Researcher: The target is a DUF551 domain-containing protein from Lachnospiraceae.

Target sequence: MNVLEKILEEMLNYERVVKTDEDLEWNRAMYRCSEIIRSHMVEKEKVSSAEIISRNIDGKPYYEIKYKKVGEDYYTVGYSSYTLDYVVNWLNECFEFCGEAKVSIGYGKDTNVPSNEGWISVEERLPEDERMVLVTCQTKKGIRSTNRAYYDGAFWHGSGSMSSVTAWQPLPDPYKPK

Starting minibinder: MSEEEKEKEEEIEKKIEEFFKKYFGKPNERLIEKFLEVFRESGYETAQEILEAFEEVFEEYKKEMKEK

Co-folded model of the target and the binder:
């Protein structure tokens, strides 16, 4: 039995019987650590799809991976974090995508709580077609702007040097004169 | 094992001990030894990456408990 398997076995001794919210969060932390160990095992798992789910927890996005191994009909919950980059890095380091596998970013039910009425975060879901939509773009320095763009299933297409798209919504109906 | 490698092993051992003391309440000798085996088998960078990822998980846990 390799050292990583020995670590996984010892970590089972630290699961708590859930009696409080603290116990639940402790067990969630232990589960996430177990997934980190599994990600460093010698062979990468082969997956046919993966999805990053964003949940809004007290006004902050929390990201969780769901993935589907080749040959399985169900999704498995993977790594989670408040930091999207950590989740993306874990996905890229742990899995080998096979065939026509795709990675997408989607959202859970809680992402609809914030005050951004009408906006759909790209972490919640992406457009289903190539219709022109209104987008929010954000620079690396955090400057936000709006623009028009469409999503072709892999890339956003818009005008000029468009920064990263963070959210979208359908364009409003044209103004109707009186 | 070179003198530089011995120094790195001692450094990572201290970090592992501090991690378990901070988040688990006391050092766990069995887990500490298993982490040192990762250092010896896979090198400093792999052991450091795992420990740093664990620290991120438990810092998020502490943040969650602090906000409640």
């Amino acid at each position: 039995m390799n050292v990583l398997e020995k670590i996984l076995e010892e970590m089972l001794n630290y699961e708590r019987v859930v009696k409080t919210d603290e116990d639940l969060e402790w067990n969630r932390a232990m589960y996430r650590c177990s997934e980190i160990i599994r990600s460093h095992m010698v062979e990468k798992e082969k997956v046919s799809s993966a999805e990053i789910i964003s949940r809004n927890i007290d006004g902050k996005p929390y990201y969780e991976i769901k993935y589907k191994k080749v040959g399985e009909d169900y999704y498995t919950v993977g790594y989670s974090s408040y930091t999207l980059d950590y989740v993306v890095n874990w996905l890229n380091e742990c899995f080998e995508f096979c065939g026509e596998a795709k990675v997408s970013i989607g959202y859970g039910k809680d992402t609809n709580v914030p005050s951004n009425e009408g906006w759909i975060s790209v972490e919640e879901r992406l457009p289903e077609d190539e219709r022109m939509v209104l987008v929010t773009c954000q620079t690396k320095k955090g400057i936000r702007s709006t623009n028009r763009a469409y999503y072709d299933g892999a890339f956003w297409h818009g005008s000029g040097s468009m920064s990263s798209v963070t959210a979208w919504q359908p364009l409003p109906d044209p103004y109707k004169p009186k | 094992m070179s003198e530089e490698e011995k120094e790195k092993e001692e450094e990572i051992e201290k970090k592992i001990e501090e991690f378990f003391k901070k988040y688990f309440g006391k050092p766990n000798e069995r887990l500490i030894e298993k982490f040192l085996e990762v250092f010896r088998e896979s090198g400093y960078e792999t052991a450091q990456e795992i420990l740093e990822a664990f620290e991120e998980v438990f810092e998020e846990y502490k943040k969650e408990m602090k906000e409640k």

Modeller: All the structures and binding effects here are computed predictions, not measurements.

Researcher: Does Y61→R hurt binding?

Modeller: Yes, the predicted loss is large. In the binder's third helix, Y61 hydrogen-bonds to the target's E22 and lies against its E25 and W26. Arginine might seem suited to those acidic neighbours, but no reliable bound pose emerges, which suggests that charge cannot replace the ring.

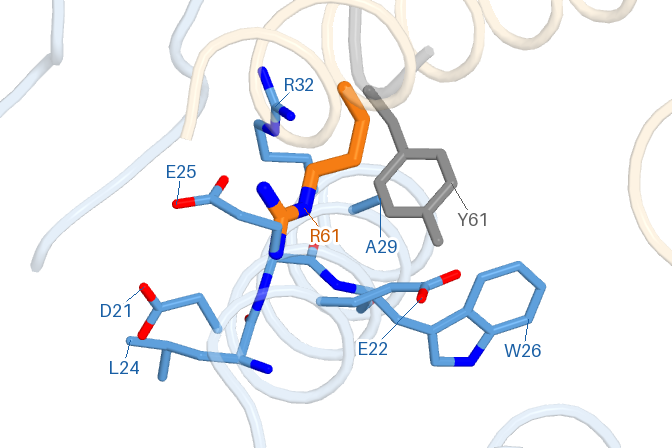
Y61→R overlaid on the earlier pose near target E22, E25 and W26, with the old side chain gray, the new one orange and target residues blue. Only one of the repeated predictions is pictured each time, with dashes for its possible hydrogen bonds; the description keeps to bonds found in a majority of the models.

Researcher: Suppose we introduce F35→M. What happens to binding?

Modeller: Predicted binding drops sharply. F35, in the binder's second helix, rests against the target's I7. Methionine is also hydrophobic, but it is slimmer and more flexible, and the complex becomes uncertain. The rigid ring may be needed to fill this space.

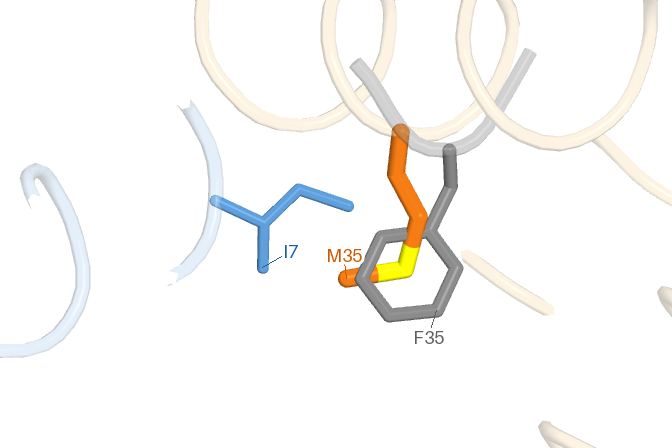
F35→M overlaid on the earlier pose beside target I7.

Researcher: Would the E56→K variant bind less well than the best design so far?

Modeller: Yes, far less well in the prediction. E56, in the binder's third helix, has no consistent contact with the target, yet reversing its charge leaves no dependable pose. The contacts don't explain this.

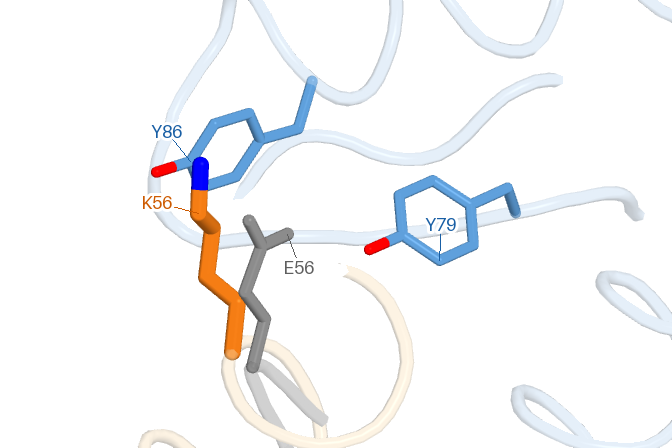
E56→K overlaid on the earlier pose with target Y79 and Y86.

Researcher: Describe how Y61→L compares with the best design so far.

Modeller: It is predicted to bind much more weakly, with no convincing pose. Leucine keeps some hydrophobic bulk, but cannot hydrogen-bond to the target's E22 or offer its W26 a flat face. Taken with the arginine result, this suggests tyrosine's ring, its hydroxyl or both matter.

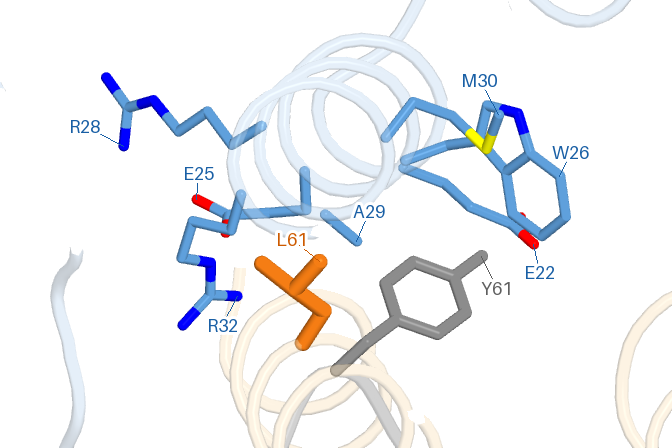
Y61→L overlaid on the earlier pose near target E22, E25 and W26.

Researcher: What would you expect E49→Y to do to binding, if anything?

Modeller: Probably weaken it greatly. E49, in the binder's third helix, only grazes the target's H40, and with tyrosine there the binder has no trustworthy placement. So faint a contact does not account for so large a change.

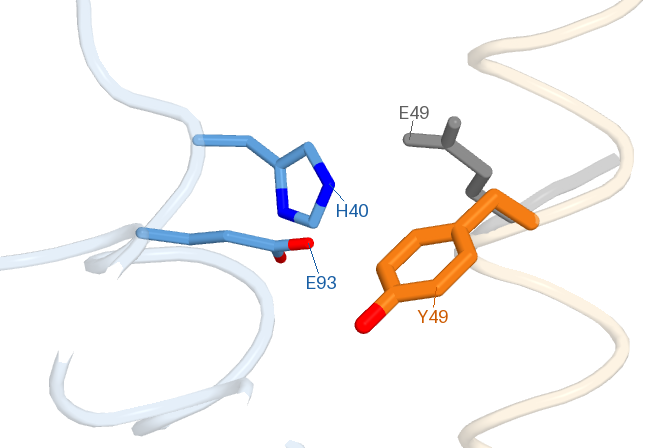
E49→Y overlaid on the earlier pose with target H40 and E93.

Researcher: True or false: E49→Q/K68→R strengthens binding.

Modeller: False; predicted binding is essentially unchanged. Q49 brushes the target's H40 just as glutamate does. At the binder's tail, K68 hardly reaches the target's E25, while R68 forms salt bridges with its D21 and E25. Exposed salt bridges compete with water and may add little. The starting design remains the best so far.

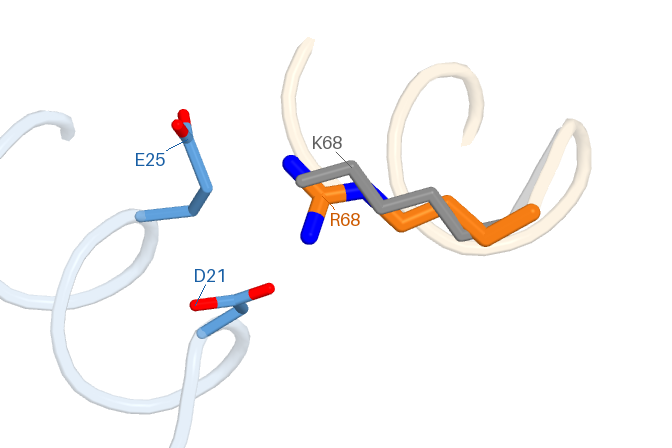
K68→R with target D21 and E25.

Researcher: Does F54→L hurt binding?

Modeller: Yes, severely, according to the prediction. From the binder's third helix, F54 sits among the target's M11, C33, I36 and I37. Leucine gives no reliable pose, probably because it is too small to cover this hydrophobic patch.

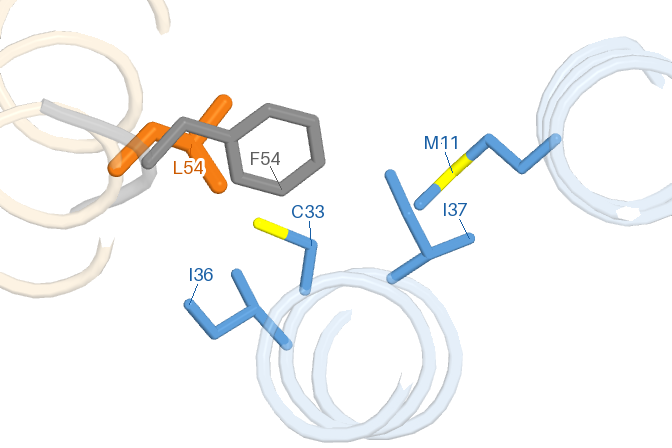
F54→L overlaid on the earlier pose among target M11, C33, I36 and I37.

Researcher: What happens to binding if we introduce E37→R?

Modeller: Predicted binding decreases. Both side chains touch the target's V3 from the binder's second helix. Elsewhere, binder K34 gains a salt bridge to target E10, while binder N28 stops packing against target Y14. A positive charge near the target's K6 may be unwelcome, though the contacts don't establish that.

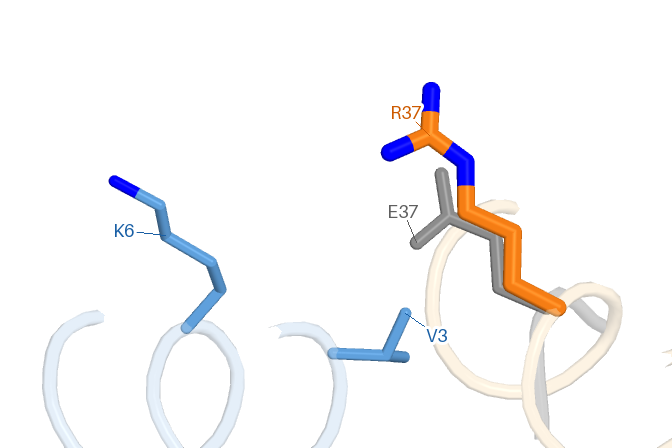
E37→R with target V3 and K6.

Researcher: Would A53→Q bind less well than the best design so far?

Modeller: No, it is predicted to bind better. Alanine, in the binder's third helix, touches only the target's I36. Glutamine keeps that contact and reaches far enough to hydrogen-bond to the target's H40, which binder E49 now also leans on. These gains seem to outweigh the loss of binder N28's packing on target Y14. A53→Q is carried forward.

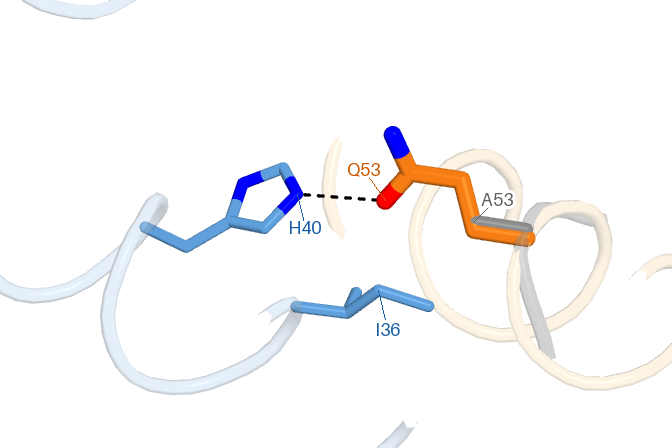
A53→Q with target I36 and H40.

Researcher: Describe how E64→P compares with that design.

Modeller: Its modelled binding is weaker. Binder E64 sits near the like charge of target E25, and proline removes that pairing without making a steady contact. However, the binder's Y61 loses its hydrogen bond to target E22, and its M65 loses contact with the same residue. Proline lacks the backbone hydrogen a helix needs, so it probably distorts the end of the third helix.

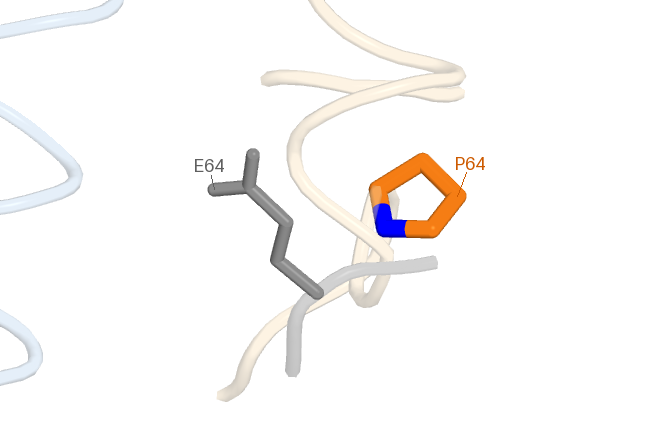
E64→P with the old binder overlaid on the new pose and no target residue close enough to draw.

Researcher: What would you expect from Q53→M/E60→H?

Modeller: Probably weaker binding, and in a different pose. The binder gives up Q53's hydrogen bond to target H40 and E60's salt bridge to target R32. M53 lands on the target's Y14, W26 and M30, while H60 just skims its E10. The two polar links may help position the third helix, but the effects of these edits can't be separated.

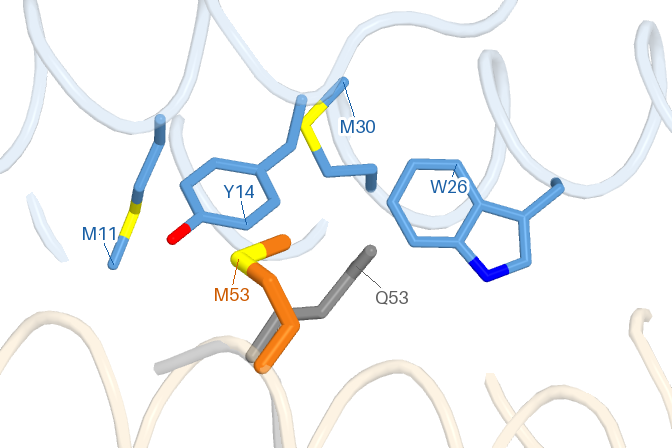
Q53→M with target M11, Y14, W26 and M30, the old binder overlaid on the new pose.

Researcher: True or false: E56→S strengthens binding.

Modeller: False; computed binding stays about the same, so the edit is not kept. In the best design so far, E56 only brushes the target's Y86, and serine makes no lasting contact. The negative charge seems dispensable, so the earlier loss may reflect something about lysine itself.

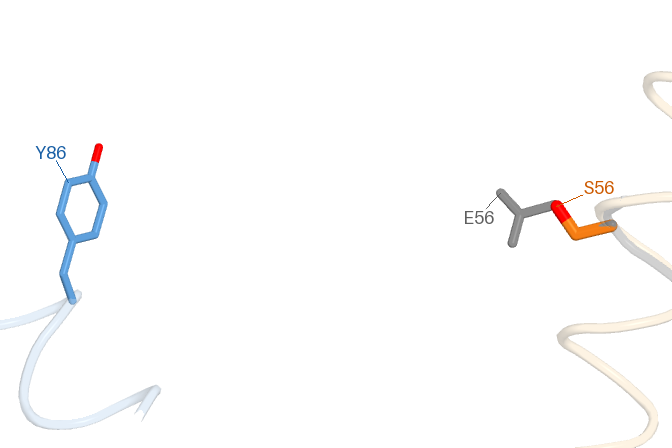
E56→S with target Y86.

Researcher: Does F35→I/E60→V hurt binding?

Modeller: Yes, it is predicted to. Isoleucine scarcely reaches the target's I7, which phenylalanine packs against, and valine trades the salt bridge with target R32 for a glancing touch. Both new side chains also branch close to the backbone, which suits helices less well. Either edit, or both, could be responsible.

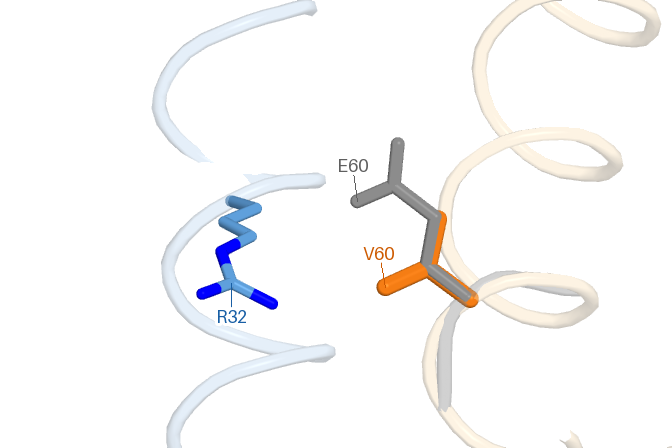
E60→V with target R32.

Researcher: Suppose we introduce K34→L. What happens?

Modeller: Predicted binding increases. In the binder's second helix, K34 lies against the target's K6, I7 and E10. Leucine keeps K6 and I7, lets go of E10 and picks up V3. A nonpolar side chain probably suits V3 and I7 better, and it removes a positive charge beside K6. K34→L joins A53→Q in the best design so far.

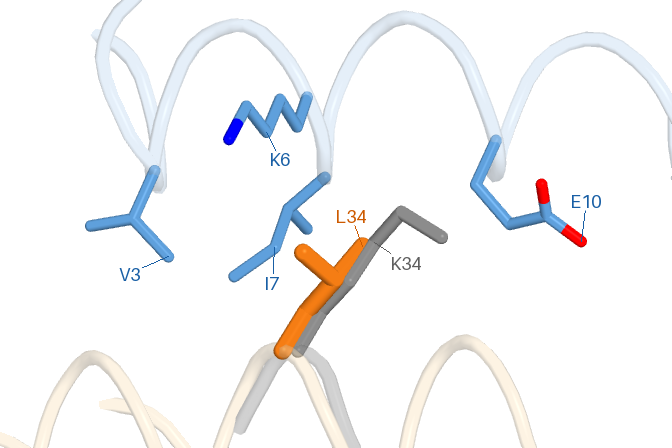
K34→L with target V3, K6, I7 and E10.

Researcher: Would T46→E bind less well than that design?

Modeller: No, about as well in the prediction. T46, in the binder's third helix, hardly touches the target's H40, whereas glutamate packs against it and forms a hydrogen bond. Binder F58 also gains contact with target M30. Since binder Q53 already bonds to H40, a second partner may add little. The edit is not kept.

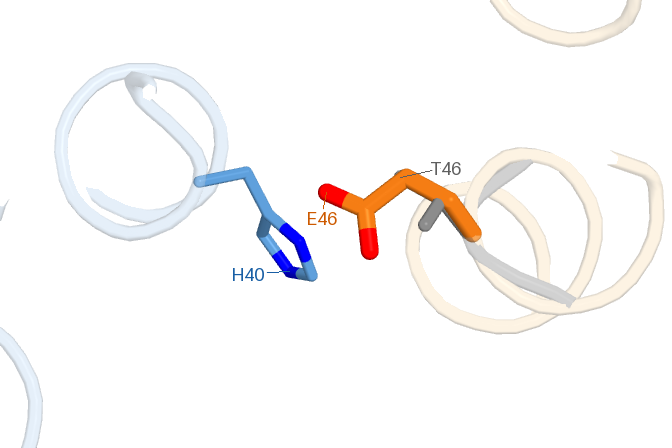
T46→E with target H40, the old binder overlaid on the new pose.

Researcher: Describe how L31→M/E37→Q compares with the best design so far.

Modeller: It is predicted to bind more tightly. In the binder's second helix, L31 touches the target's I7, E10 and Y14. The longer methionine keeps the first two and exchanges Y14 for M11, while binder F20 now packs against Y14. Q37 keeps glutamate's contact with target V3, without the charge. Fuller hydrophobic coverage is a plausible reason, but neither edit can be credited alone. Both are carried forward.

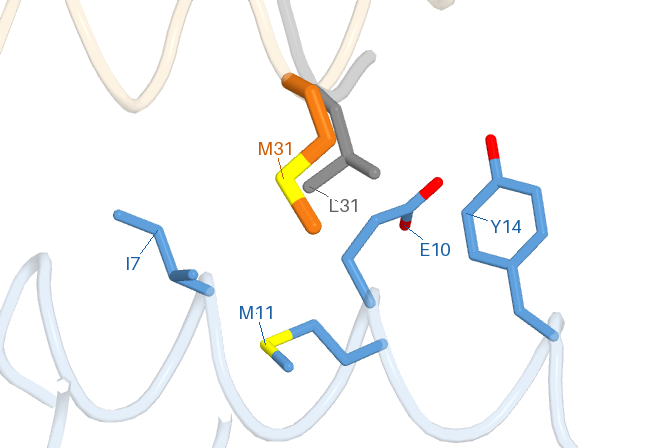
L31→M with target I7, E10, M11 and Y14.

Researcher: What would you expect T46→E to do on this updated design?

Modeller: Probably nothing. Glutamate again turns a faint touch on the target's H40 into packing and a hydrogen bond, and predicted binding again holds level. An extra contact need not be a net gain, since a polar group must shed water to make it. Threonine stays.

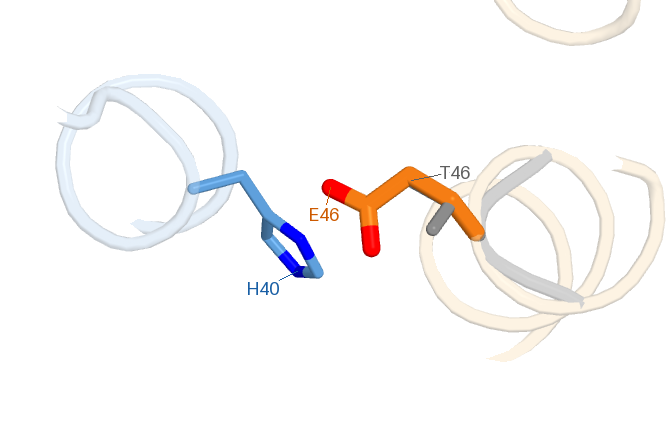
T46→E with target H40, the old binder overlaid on the new pose.

Researcher: True or false: M31→Q strengthens binding.

Modeller: False; predicted binding gets much weaker. Glutamine hydrogen-bonds to the target's E10 and Y14 but loses methionine's contacts with its I7 and M11, and binder F20 comes away from Y14. The new bonds apparently cannot repay the lost hydrophobic packing, which fits both leucine and methionine being accommodated here.

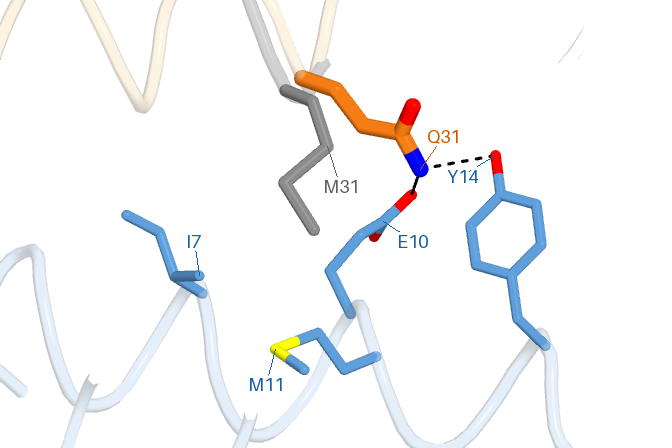
M31→Q with target I7, E10, M11 and Y14.

Researcher: Which design is best overall?

Modeller: The one carrying L31→M/K34→L/E37→Q/A53→Q. It is predicted to bind far better than the starting design, with a confidently modelled interface.

Final sequence: MSEEEKEKEEEIEKKIEEFFKKYFGKPNERMIELFLQVFRESGYETAQEILEQFEEVFEEYKKEMKEK

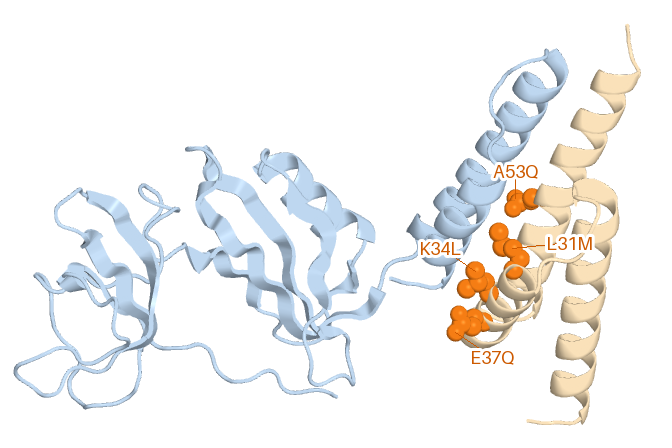
The whole final complex, with the target pale blue, the binder pale orange and side chains that differ from the start as orange spheres.

Researcher: What does this target want from a binder?

Modeller: The predictions favor close hydrophobic packing on its helices. That means keeping three binder rings: F54 on target M11, C33, I36 and I37, F35 on target I7, and Y61 by target E22 and W26. They also favor nonpolar side chains at binder positions 31 and 34, covering the target's V3, I7 and M11. Binder F24, V57 and F58 extend the packing across target Y14, W26, A29 and C33, though no trial edits them.

Around that core, the predictions favor glutamine at binder position 53 to reach target H40. Binder E60, paired with target R32, looks worth keeping, and Q37 is acceptable, but those two changes of residue are only assessed alongside other edits. Extra polar contacts from binder positions 46 and 68 bring no evident gain.

The predictions argue against replacing the rings at binder positions 35, 54 and 61 with non-aromatic side chains, and against glutamine at 31, arginine at 37, tyrosine at 49, lysine at 56 and proline at 64.